The target is a PIN domain-containing protein.

Target sequence: MKLVLDASIILKLVRTENEEDQQIALDILKAFQDNKIDILLPNFWVFEIGNALVTRNVENFVTLYDFLLTVEFPTYTFKSGELISIGELAKEYKVSFYDASYHYLARLTSSTLVTADEKYFEKVKDIGNIRLLKDLELPD

Starting nanobody, numbered sequentially along the chain: EVQLVESGGGLVQAGGSLRLSCAASGSVSGILIEGWYRQAPGKQRVVVASILRGVVTRYSNSVKGRFTISRDNAKNTVYLQMNSLKPEDTAVYYCWLELDSGDEYWGQGTQVTVSS

All structures and effects of edits described here were predicted by computer, not measured.

Round 1 combined L52V and E98H. In the starting design, which served as the template, the binder's Leu52 in the CDR2 loop rested against target Leu64 and Phe67, while its Glu98 in CDR3 hydrogen-bonded to target Asn60 and Thr63. The pair was predicted to be very damaging. No reliable bound structure emerged, so neither edit could be singled out.

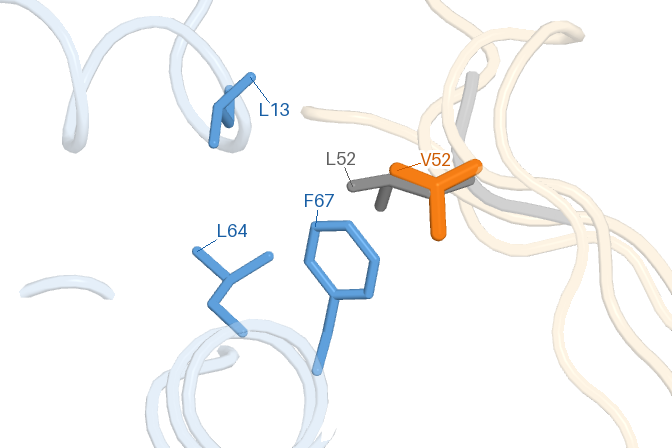
L52V beside target Leu13, Leu64 and Phe67, with the old side chain in gray, the new one in orange and target residues in blue. The close-ups each come from a single predicted structure, whose polar contacts are dashed; the description keeps to bonds found in a majority of the models.

Round 2 tried V56H and L99E. Val56 in CDR2 touched target Leu29 and Phe67, and the backbone of Leu99 in CDR3 hydrogen-bonded to target Asn60. This variant was expected to be a far weaker binder and could not be placed on the target with confidence. Polar histidine may have suited that greasy patch poorly, though the added negative charge could also have mattered.

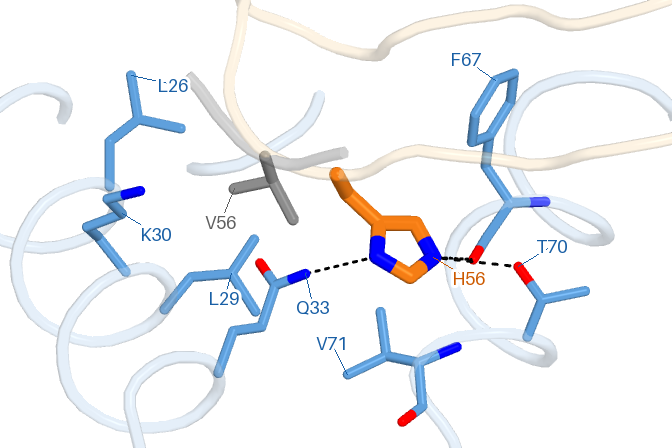
V56H among target Leu26, Leu29, Gln33 and Phe67.

In round 3, I33Y changed a CDR1 residue lying against target Thr63 and Phe67, and D100E lengthened a CDR3 aspartate that formed a salt bridge with target Arg15. Together they were predicted to weaken binding greatly. Tyr33 kept the same neighbors, but Glu100 traded the salt bridge for hydrogen bonds to target Thr16 and Asn60. The whole binder shifted and shed other contacts, perhaps to accommodate the larger side chains.

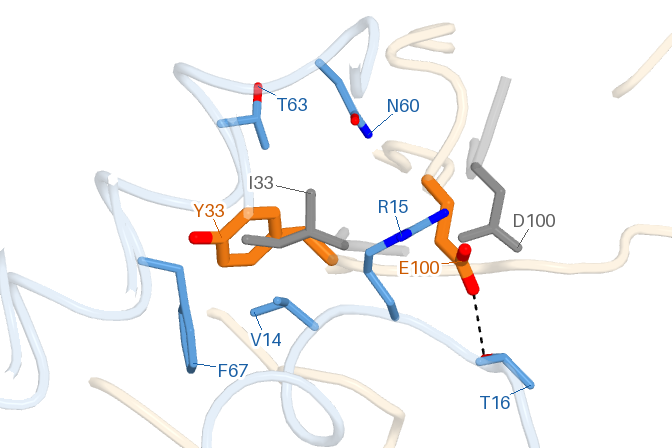
I33Y and D100E with target Arg15, Thr16, Asn60, Thr63 and Phe67.

Round 4 made G102K in CDR3, where glycine only grazed target Glu59 and Asn60. The edit was predicted to be tolerated, with no real gain, and was not kept. The lysine leaned on Glu59 without forming a salt bridge, suggesting a peripheral contact of little value.

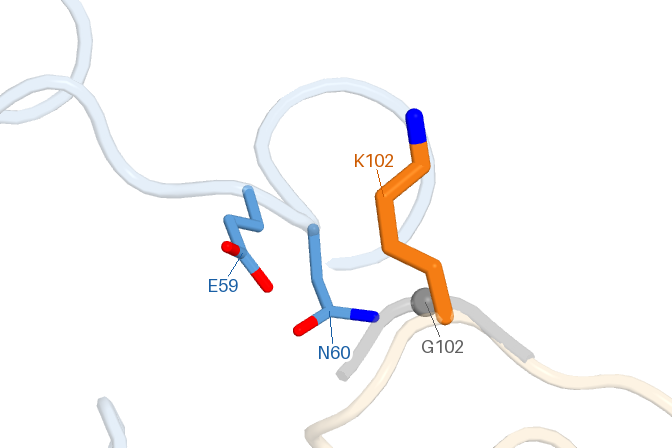
G102K next to target Glu59 and Asn60.

Round 5 tested D100T, replacing the binder's salt-bridge partner for target Arg15. The variant was predicted to bind more weakly. Threonine merely brushed target Glu59 and Asn60, and a new hydrogen bond from binder Arg58 to target Thr70 apparently did not make up for the lost charge pair.

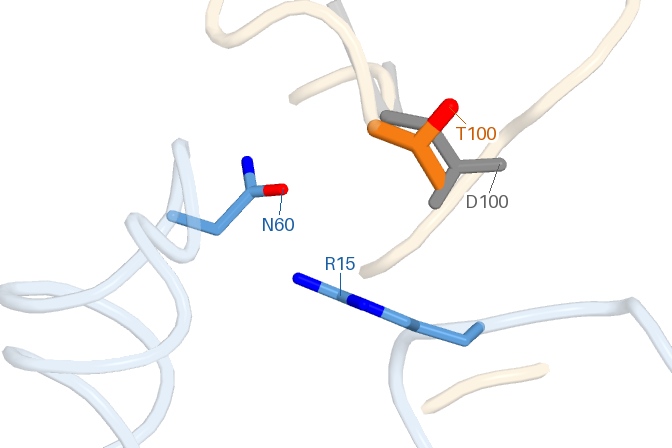
D100T with target Arg15 and Asn60.

Round 6 introduced L52E at the binder leucine that sat against target Leu64 and Phe67. It was predicted to be severely damaging, and no convincing complex formed in the modelling. The likely reason was the cost of pulling a charged carboxylate out of water and onto a hydrophobic surface.

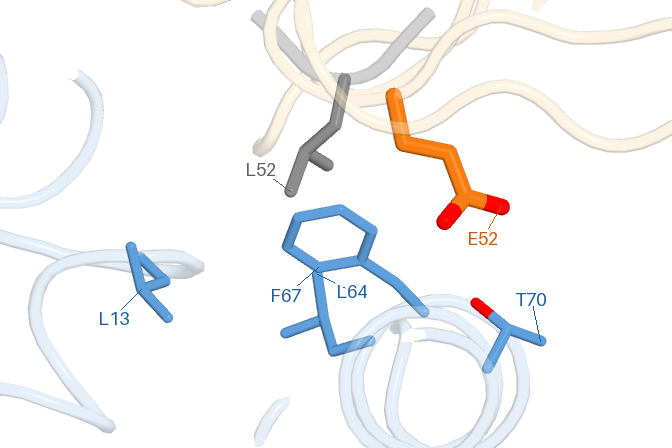
L52E with target Leu13, Leu64, Phe67 and Thr70.

Round 7 paired R58N with D100L. Arg58 in CDR2 formed a salt bridge with target Asp66 and lay along Phe67 and Thr70, while binder Asp100 paired with target Arg15. Binding was predicted to weaken sharply. Asn58 hydrogen-bonded to target Gln33 and the Phe67 backbone, but Leu100 found no lasting partner. Given round 5, losing Asp100 probably contributed, although the share due to Asn58 remained unknown.

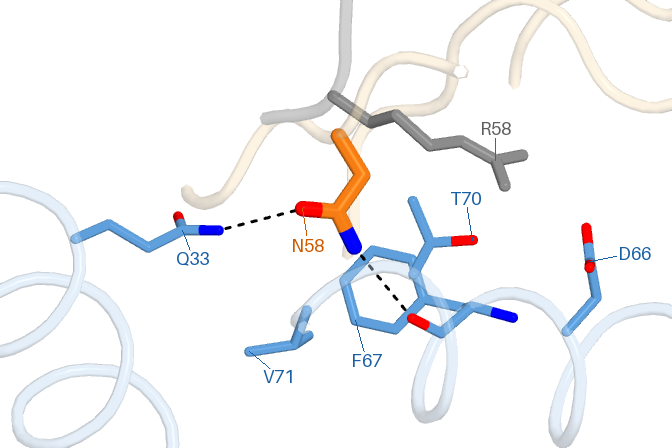
R58N among target Gln33, Asp66, Phe67 and Thr70.

The edit in round 8 was T57W, at a CDR2 threonine that hydrogen-bonded to target Gln33 through both backbone and side chain. The result was expected to be a much weaker binder. Tryptophan gave up those bonds and spread over target Thr63, Asp66, Phe67 and Thr70, while binder Ile33 lost touch with Phe67. The bulky ring seemed to displace more useful contacts than it made.

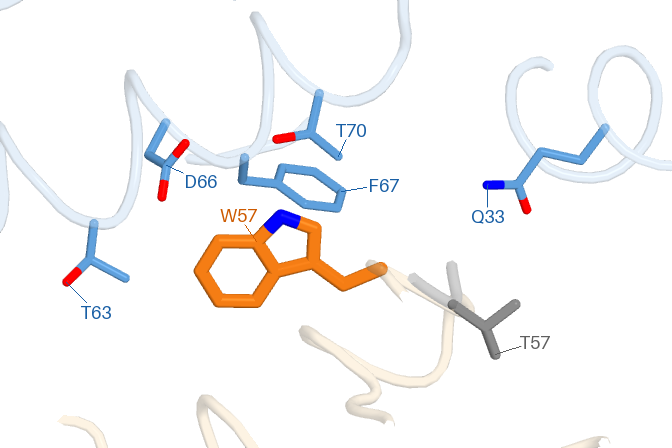
T57W with target Gln33, Thr63, Asp66, Phe67 and Thr70.

Round 9, still built on the starting design, made V56L and E98D. Binder Val56 contacted target Leu29 and Phe67, and binder Glu98 bonded to target Asn60 and Thr63. The edits were predicted to be tolerated but no improvement, so the template stayed. Leu56 kept the same hydrophobic partners, and the shorter Asp98 touched Asn60 without the earlier hydrogen bonds, which suggested that those bonds were dispensable.

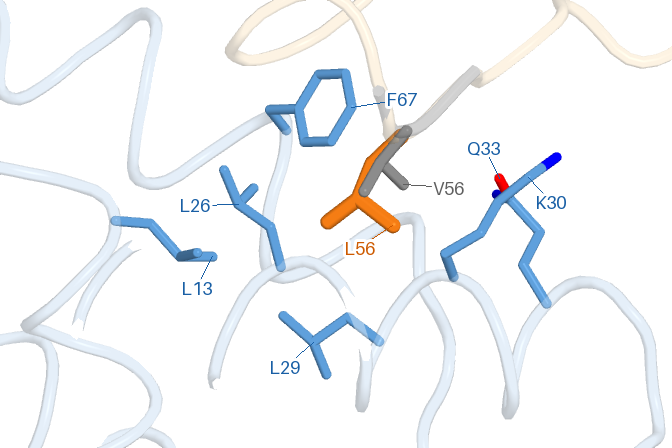
V56L among target Leu26, Leu29, Lys30 and Phe67.

Round 10 combined E98D with L99K, changing the CDR3 glutamate bonded to target Asn60 and Thr63 and the leucine whose backbone held Asn60. This pair was predicted to strengthen binding, and both edits entered the template. Asp98 made only faint contact, and Lys99 preserved the backbone bond. Elsewhere, binder Ile33 reached target Leu64, and binder Ser50 reached target Phe67. Comparison with round 9 hinted that the lysine helped, but neither edit was tested alone.

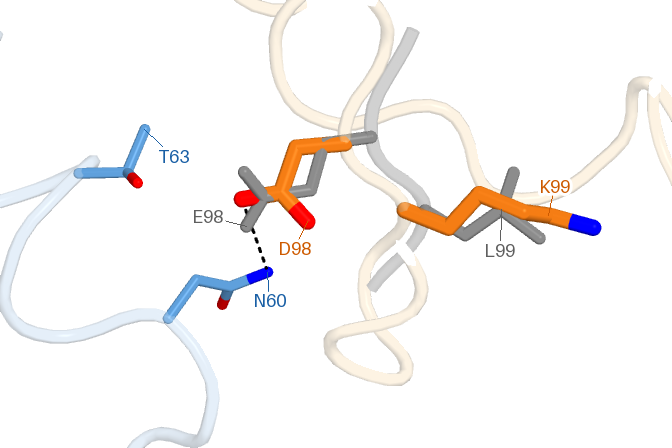
E98D and L99K beside target Asn60 and Thr63.

Round 11 made L52M and R53Q in CDR2. Leu52 now touched target Leu13 and Phe67, while Arg53 hydrogen-bonded to the target backbone at Leu13 and Val14 and lay against Gln22 and Leu26. The variant was predicted to bind far more weakly and was dropped. Met52 kept the same partners, and Gln53 still bonded to the target backbone, so the contacts explained little. Losing the positive charge or leucine's branched shape may have been responsible.

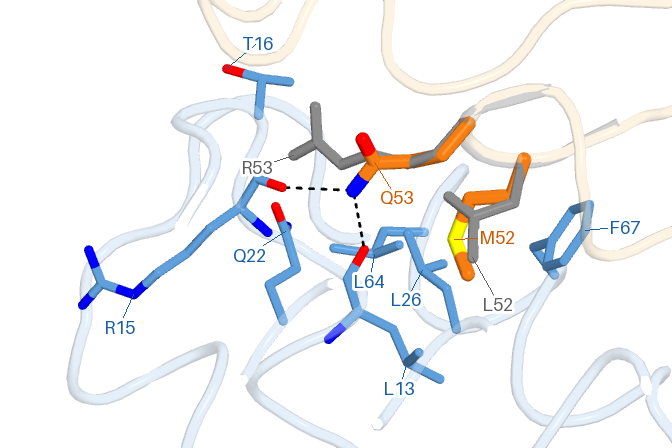
L52M and R53Q with target Leu13, Arg15, Gln22, Leu26 and Phe67.

In round 12, R58G removed the binder side chain that paired with target Asp66, touched Phe67 and hydrogen-bonded to Thr70. The edit was predicted to be advantageous and joined the template. Glycine itself hardly met the target, but Tyr37 in the binder's framework now rested on target Thr63 and hydrogen-bonded to Asp66. Removing the side chain plausibly let the framework settle closer, outweighing the lost salt bridge.

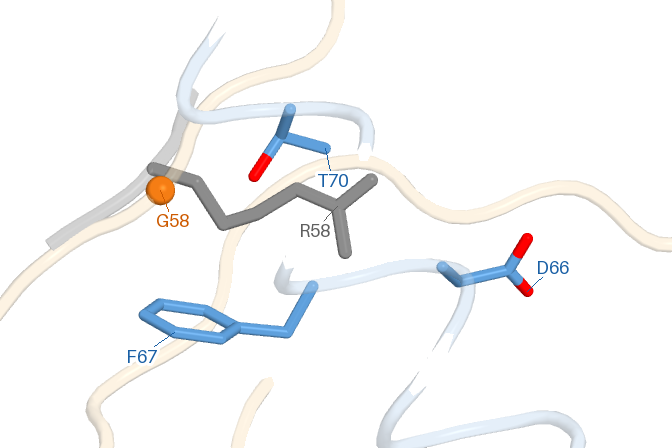
R58G beside target Asp66, Phe67 and Thr70.

Round 13 tried Y59L, at a CDR2 tyrosine in only glancing contact with target Thr70. It was predicted to leave binding about the same and was not carried forward. Leucine made equally little contact, so the aromatic ring seemed unimportant to the interface.

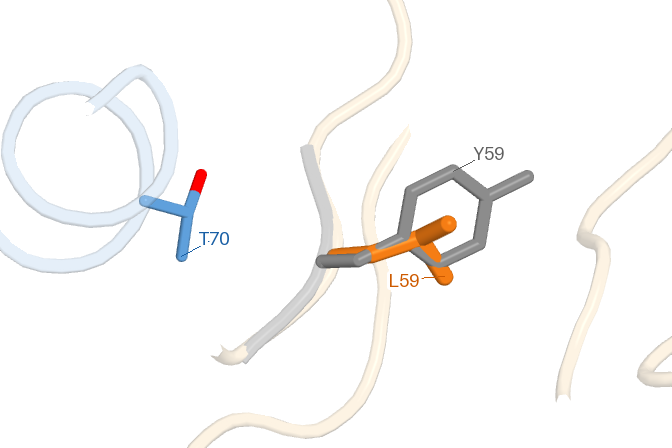
Y59L near target Thr70.

Round 14 brought S50G and R53K to CDR2. Ser50 just skimmed target Phe67, and binder Arg53 bonded to the backbone of target Leu13 while touching Gln22 and Leu26. The design was predicted to bind more tightly and became the template. Lys53 retained only the Leu26 contact, but the binder's framework residues Val47 and Trp106 gained contacts with target Thr70 and Thr63, respectively. Smaller side chains may have allowed a closer fit while preserving the charge, though the two effects could not be separated.

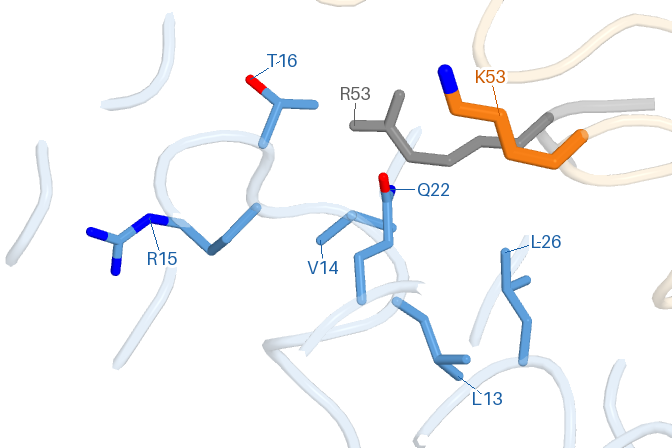
R53K with target Leu13, Val14, Gln22 and Leu26.

Round 15 combined I33F and Y59G. Binder Ile33 sat against target Phe67, and binder Tyr59 now shared a backbone-to-backbone hydrogen bond with target Thr70. The pair was predicted to be highly damaging and was discarded. Phe33 still touched Phe67, but the bond to Thr70 disappeared, as did a salt bridge between binder Lys64 and target Glu72. Glycine may have loosened the backbone, or the larger ring may have crowded the interface, as tyrosine possibly did in round 3.

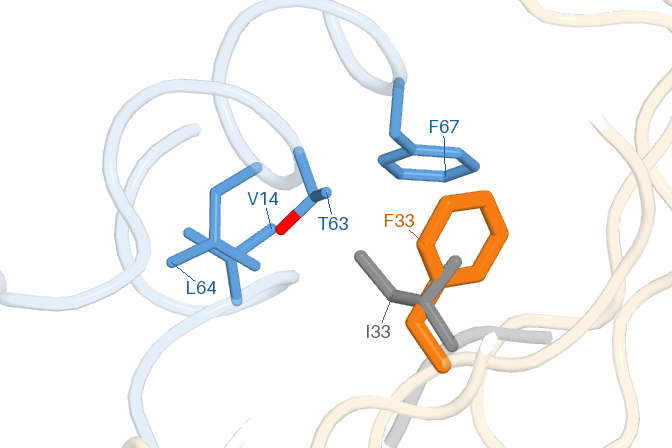
I33F among target Val14, Thr63, Leu64 and Phe67.

The best design came from round 14 and carried S50G, R53K, R58G, E98D and L99K. It was expected to be a far stronger binder than the starting nanobody, and its interface was modelled with confidence.

Final sequence: EVQLVESGGGLVQAGGSLRLSCAASGSVSGILIEGWYRQAPGKQRVVVAGILKGVVTGYSNSVKGRFTISRDNAKNTVYLQMNSLKPEDTAVYYCWLDKDSGDEYWGQGTQVTVSS

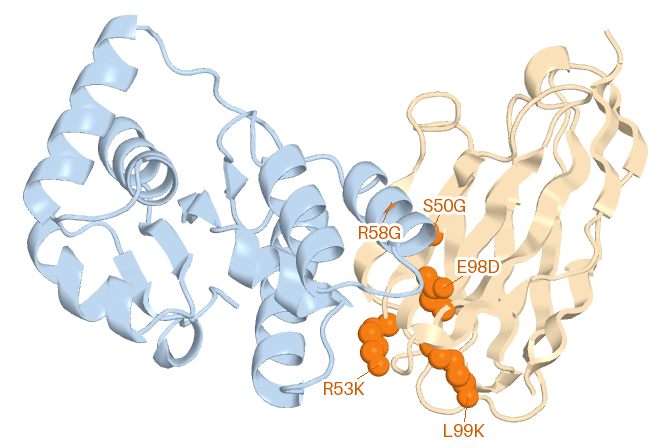
The final complex, with the target in pale blue, the binder in pale orange and side chains that differ from the start as orange spheres.

For this target, the predictions favored a binder that covered the hydrophobic surface of Leu13, Val14, Leu26, Leu29 and Phe67 with medium-sized aliphatic side chains, supplied here by binder Leu32, Ile33, Leu52 and Val56. Polar anchors surrounded that core, joining binder Thr57 to target Gln33, Tyr37 to Asp66, Asp98 to Thr63, the Tyr59 backbone to Thr70, and Lys64 to Glu72. They also favored glycine at binder position 58, apparently to make room for the framework, and possibly positive side chains at 53 and 99. Aspartate remained the preferred residue at 100, although it ended up against target Thr16 rather than Arg15.

On the binder, the predictions argued most directly against a negative charge at 52, a bulky ring at 57 and replacing Asp100. Aromatics at 33, histidine at 56, glutamine at 53 and glycine at 59 also looked best avoided, with less certainty because each was tried only alongside another edit.